Redesigning an antibody Fv against a VRR-NUC domain-containing protein

Our target was a VRR-NUC domain-containing protein: MREKQVEQALVKAVKARGGICPKFVSPGLSGVPDRLVLMPNRKMGFVEVKAPGKKPRALQLYRMKQLTDLGFKCFVLDEVEQIPALIEKIGGGDV

The starting antibody Fv, with each chain numbered sequentially, was: VH: QVQLVQSGAEVKKPGASVKVSCKASGYTFTDDYMHWVRQAPGQGLEWMGYINLKIGKTSYHQNFKDRVTMTRDTSISTAYMELSRLRSDDTAVYYCARSDSEEGSDKDLDIWGQGTTVTVSS VL: DIVMSQSPSSLSASVGDRVTITCKSSQSIYNDVFLKYAYAWYQQKPGKSPKLLIYWAYYRASGVPDRFSGSGSGTDFTLTISSLQPEDFATYYCQQSFGGSTFGQGTKLEIK

All structures and outcomes here were predicted by computation, not measured experimentally.

We began with heavy-chain D31→S + D32→W + G104→S, and the modelled interface deteriorated. Heavy-chain D31 had rested against target R57 and shared a backbone hydrogen bond with target A58, while the other two only grazed the surface. The variant could not be placed reliably, leaving the cause unclear.

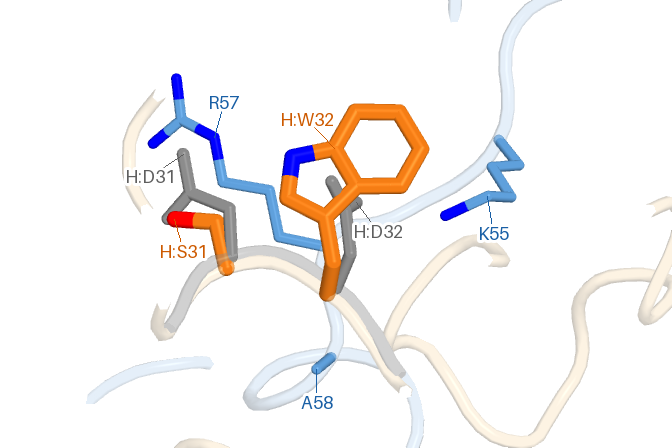
Heavy-chain D31→S + D32→W, overlaid on the earlier pose, with old side chains gray, new ones orange, and target K55, R57 and A58 blue. In every panel, a dashed line is a polar contact in that particular model; the text goes by what most predictions agree on, which may be fewer bonds.

With heavy-chain I55→N alone, the modelled interface also deteriorated. Isoleucine had packed against target Y62, and polar asparagine probably suited that ring less well, though its pose was uncertain.

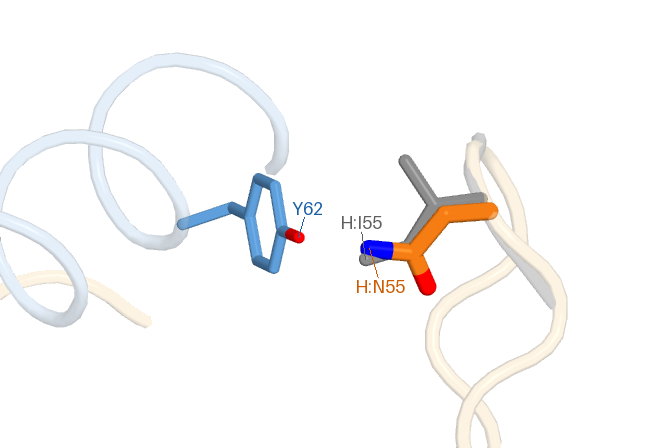
Heavy-chain I55→N, overlaid on the earlier pose beside target Y62.

Next came heavy-chain D100→H + G104→L with light-chain Y58→K, which improved the modelled interface and became the working design. The new leucine reached target M64 and K65, plausibly supplying hydrophobic contact that glycine could not, while the histidine had no steady partner and the lysine only brushed target E79. The pose also shifted: heavy-chain E102 met target L61, and heavy-chain D31 and Y33 lost contacts around target A58.

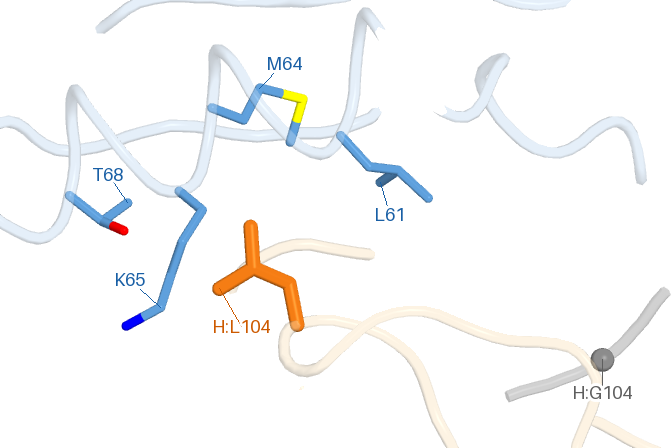
Heavy-chain G104→L near target M64 and K65, with the old binder overlaid on the new pose.

Light-chain V33→L + K36→S made the modelled interface deteriorate sharply. The valine's backbone had hydrogen-bonded to that of target V76, and the lysine had formed a salt bridge with target D78. No dependable pose emerged, but serine's inability to pair charges may have contributed.

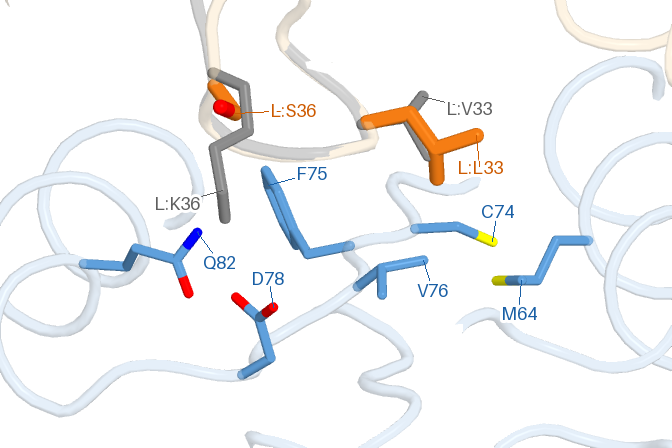
Light-chain V33→L + K36→S near target V76 and D78.

After light-chain G99→I, the modelled interface deteriorated. Neither residue touched the target consistently, so contacts offered no explanation.

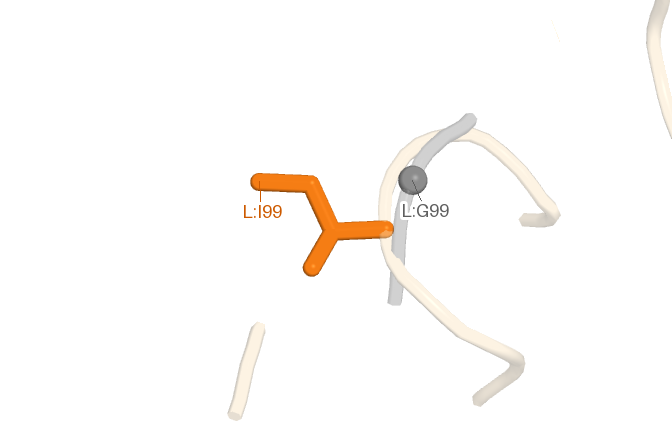
Light-chain G99→I, with no target residue close enough to draw.

Pairing heavy-chain E103→N with light-chain L35→I brought a large deterioration in the modelled interface. Neutral asparagine stayed against target K65 but lost glutamate's salt bridge. Isoleucine, which branches closer to the backbone than leucine, kept target F75, Q82 and L86 but no longer reached K89. Either loss could have mattered.

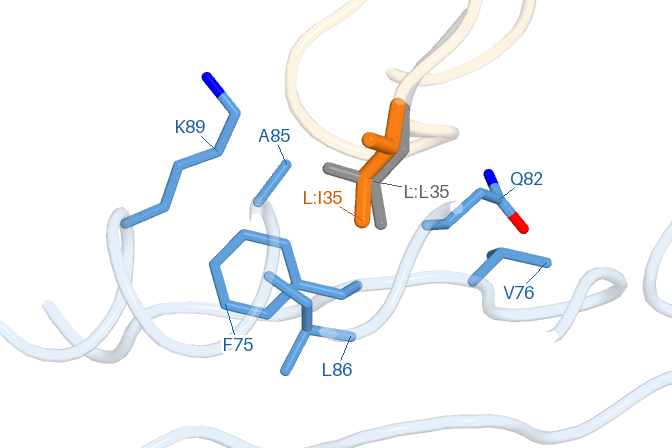
Light-chain L35→I among target F75, Q82, L86 and K89.

With heavy-chain I55→D + E102→G and light-chain S101→T, the modelled interface improved greatly, and all three entered the working design. Heavy-chain I55 had already lost its target contact, and none of the new residues made a steady one. Glycine removed a charged side chain from beside hydrophobic target L61, which may have helped, but the contacts hardly explained so large a gain.

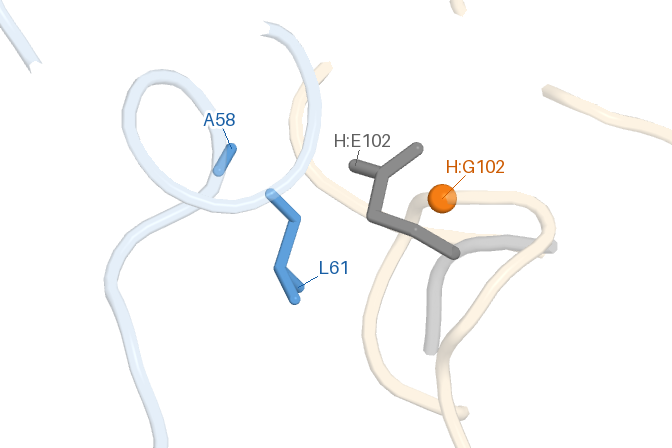
Heavy-chain E102→G beside target A58 and L61.

Heavy-chain H100→D + L104→G with light-chain S97→T caused the modelled interface to deteriorate. Restoring those two starting heavy-chain residues loosened the contact histidine had by then made with target K55 and removed leucine's packing against target M64 and K65. The threonine found no partner, and light-chain F34 lost a backbone hydrogen bond to target Q82.

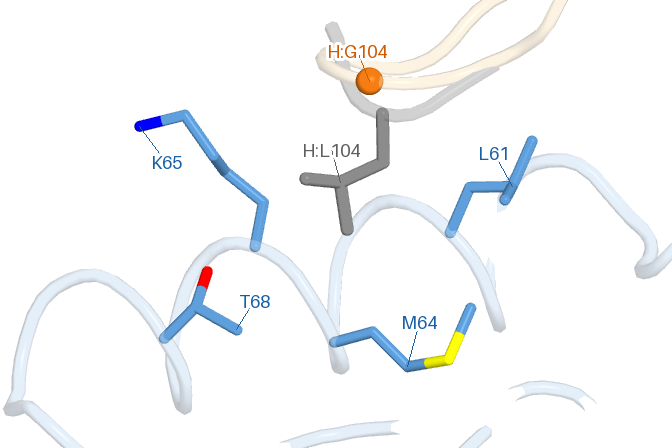
Heavy-chain L104→G near target M64 and K65.

We then tried heavy-chain S105→W with light-chain L35→Q + Y59→E, and the modelled interface deteriorated severely. No pose was trustworthy. Judging from the earlier one, glutamine would have put a polar group against target F75 and L86, and glutamate might have repelled target E79, the tyrosine's hydrogen-bond partner.

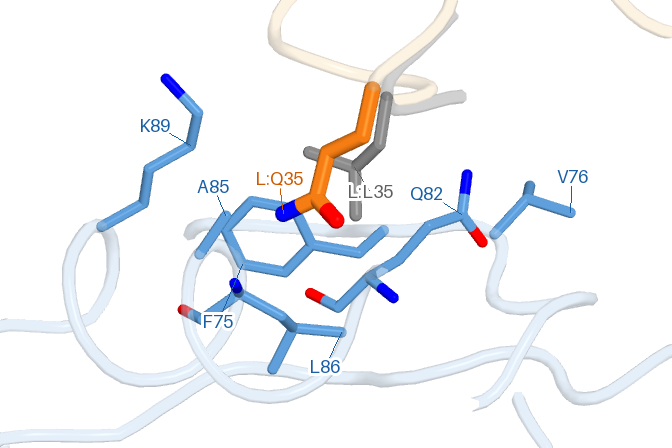
Light-chain L35→Q, overlaid on the earlier pose near target F75 and L86.

Under heavy-chain G102→Y + D106→V, the modelled interface deteriorated. Tyrosine settled against target L61, while valine made no lasting contact. Elsewhere, light-chain K58 gained a salt bridge to target E79, and light-chain F34 lost its hydrogen bond to target Q82. Perhaps the loop benefited more from glycine's flexibility than from extra packing.

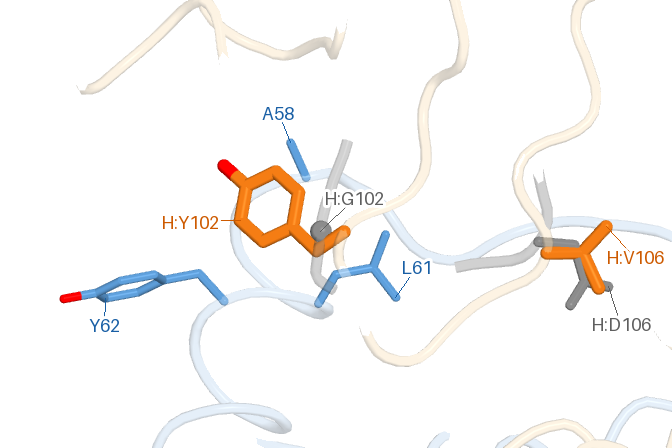
Heavy-chain G102→Y + D106→V near target A58, L61 and Y62.

For heavy-chain M34→I + H100→E with light-chain Y59→H, the modelled interface again deteriorated. The light-chain histidine preserved tyrosine's contacts with target G53 and E79, and light-chain K36 gained a salt bridge to that E79. The isoleucine had no steady partner, and the glutamate only skimmed target K55, making lost packing there one possible cause.

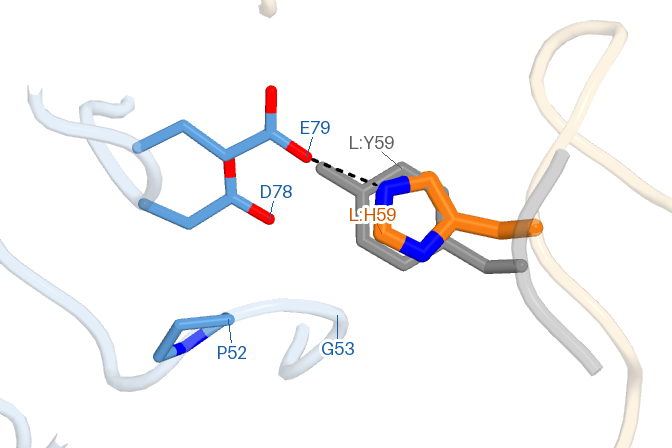
Light-chain Y59→H beside target G53 and E79.

Heavy-chain Y33→D + S101→I improved the modelled interface, and both swaps were carried forward. Isoleucine packed against target A58, which serine had merely grazed, a plausible match of nonpolar surfaces. Heavy-chain position 33 had no steady contact before or after, although it could have contributed indirectly.

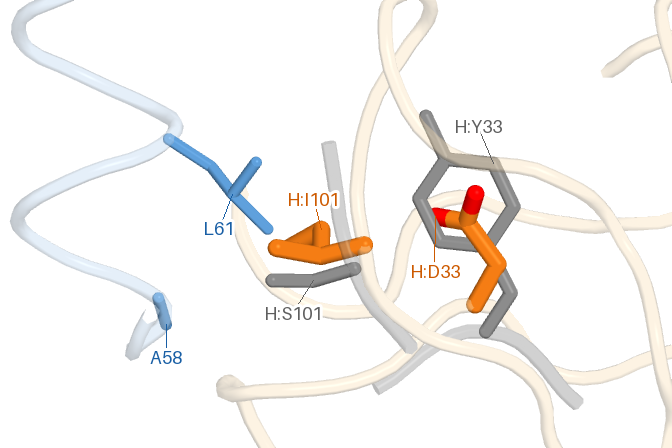
Heavy-chain Y33→D + S101→I with target A58 and L61.

A steep deterioration of the modelled interface followed light-chain F34→L + L35→Y. The smaller residue at 34 lost target L61 and the backbone hydrogen bond to target Q82, and the bulkier one at 35 lost target K89. New contacts from light-chain W56 to target K54 and light-chain K58 to target E79 apparently did not compensate.

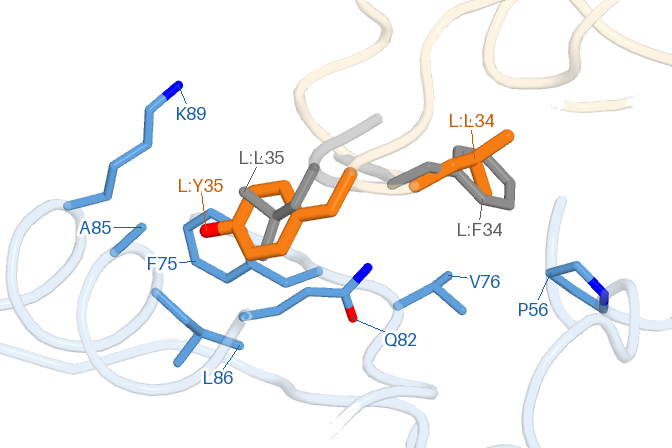
Light-chain F34→L + L35→Y among target P56, F75, Q82 and K89.

The single framework swap light-chain Y55→E made the modelled interface deteriorate. This glutamate and heavy-chain D106 both gained salt bridges to target K55. However, tyrosine's packing on that lysine and its hydrogen bond to the target G53 backbone disappeared, as did light-chain W56's packing on both. Aromatic fit seemed to matter more here than charge pairing.

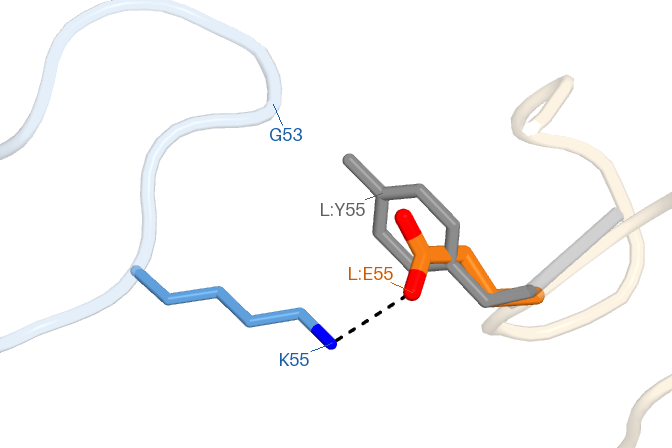
Light-chain Y55→E beside target G53 and K55.

With heavy-chain L104→Q on its own, the modelled interface deteriorated. Glutamine kept target K65 and gained packing and a hydrogen bond at T68, but gave up M64. That suggested hydrophobic contact with the methionine was worth more than the new polar bond.

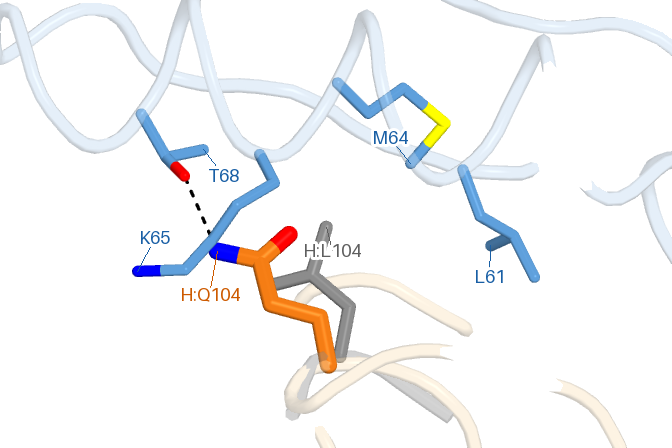
Heavy-chain L104→Q near target M64, K65 and T68.

Heavy-chain D32→Y improved the modelled interface and joined the working design. Neither residue engaged the target steadily, so the contacts left this gain unexplained.

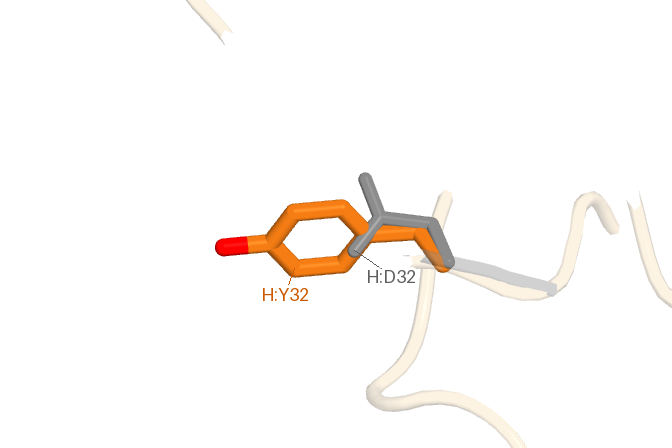
Heavy-chain D32→Y, with no target residue near enough to show.

When heavy-chain H100→D was combined with light-chain F34→M + L35→E, the modelled interface deteriorated greatly. Methionine missed target L61, and glutamate lost packing against target Q82 and K89 while placing a charge beside hydrophobic F75 and L86. These costs probably outweighed new salt bridges from the aspartate to target K55 and from light-chain K58 to target E79.

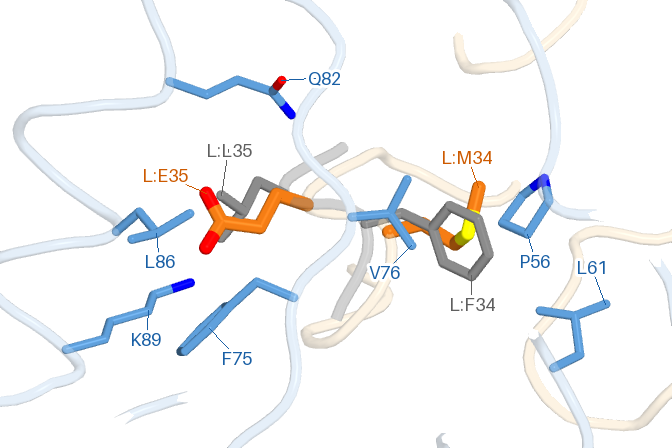
Light-chain F34→M + L35→E among target L61, F75, L86 and K89.

Heavy-chain D31→W with light-chain L35→T + K36→R also made the modelled interface deteriorate sharply. Tryptophan kept the contact that aspartate had regained with target A58, and arginine preserved the salt bridge to target D78. Threonine hydrogen-bonded to target Q82 but lost all of leucine's packing, the likeliest cause, even though light-chain V33 picked up target F75.

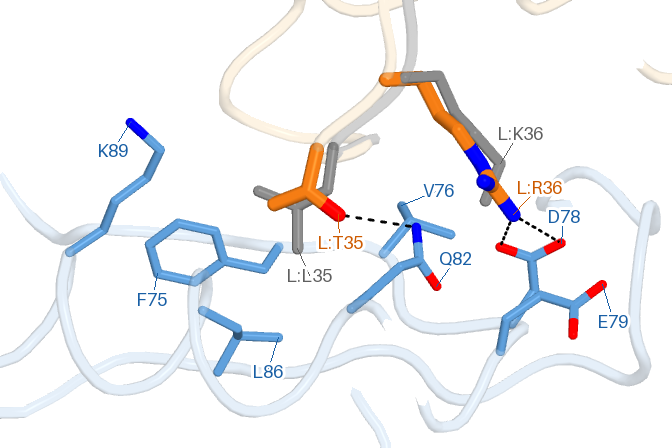
Light-chain L35→T + K36→R near target F75, D78, Q82 and L86.

The best design overall carried heavy-chain D32→Y + Y33→D + I55→D + D100→H + S101→I + E102→G + G104→L and light-chain Y58→K + S101→T. Its modelled interface was confidently predicted and greatly improved over the start, and its sequence was: VH: QVQLVQSGAEVKKPGASVKVSCKASGYTFTDYDMHWVRQAPGQGLEWMGYINLKDGKTSYHQNFKDRVTMTRDTSISTAYMELSRLRSDDTAVYYCARSHIGELSDKDLDIWGQGTTVTVSS VL: DIVMSQSPSSLSASVGDRVTITCKSSQSIYNDVFLKYAYAWYQQKPGKSPKLLIYWAKYRASGVPDRFSGSGSGTDFTLTISSLQPEDFATYYCQQSFGGTTFGQGTKLEIK

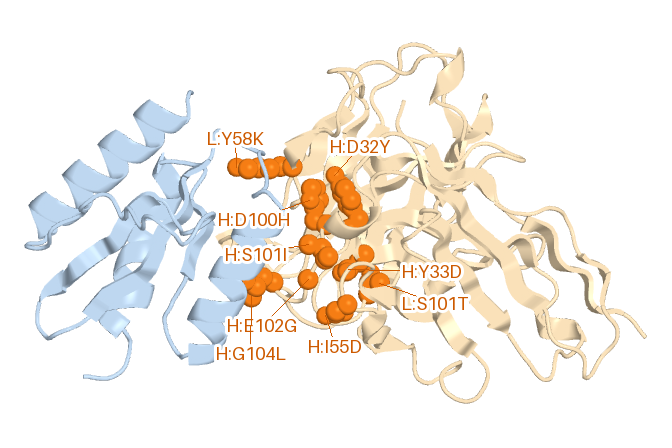
The final complex, with the target pale blue, the binder pale orange and changed side chains as orange spheres.

So what did this target want? Above all, the predictions favored keeping the first light-chain loop intact. Aromatic light-chain F34 covered target P56, L61 and V76, and light-chain L35 fitted against target F75, Q82, L86 and K89. Around them, light-chain V33 bonded to the target V76 backbone, while light-chain D32 and K36 paired with target K89 and D78. Every large deterioration involved this loop, although none came from a single swap.

On the heavy chain, the predictions favored hydrophobic L104 against target M64 and, for unexplained reasons, Y32. Less certainly, because those swaps came in groups, they favored H100 against target K55, I101 against target A58, acidic E103 opposite target K65, and glycine at 102. Around target G53 and K55, they favored aromatic light-chain Y55, accompanied by light-chain W56 and Y59. What they discouraged was reshaping light-chain F34 and L35, or trading close hydrophobic and aromatic packing for an extra hydrogen bond or salt bridge.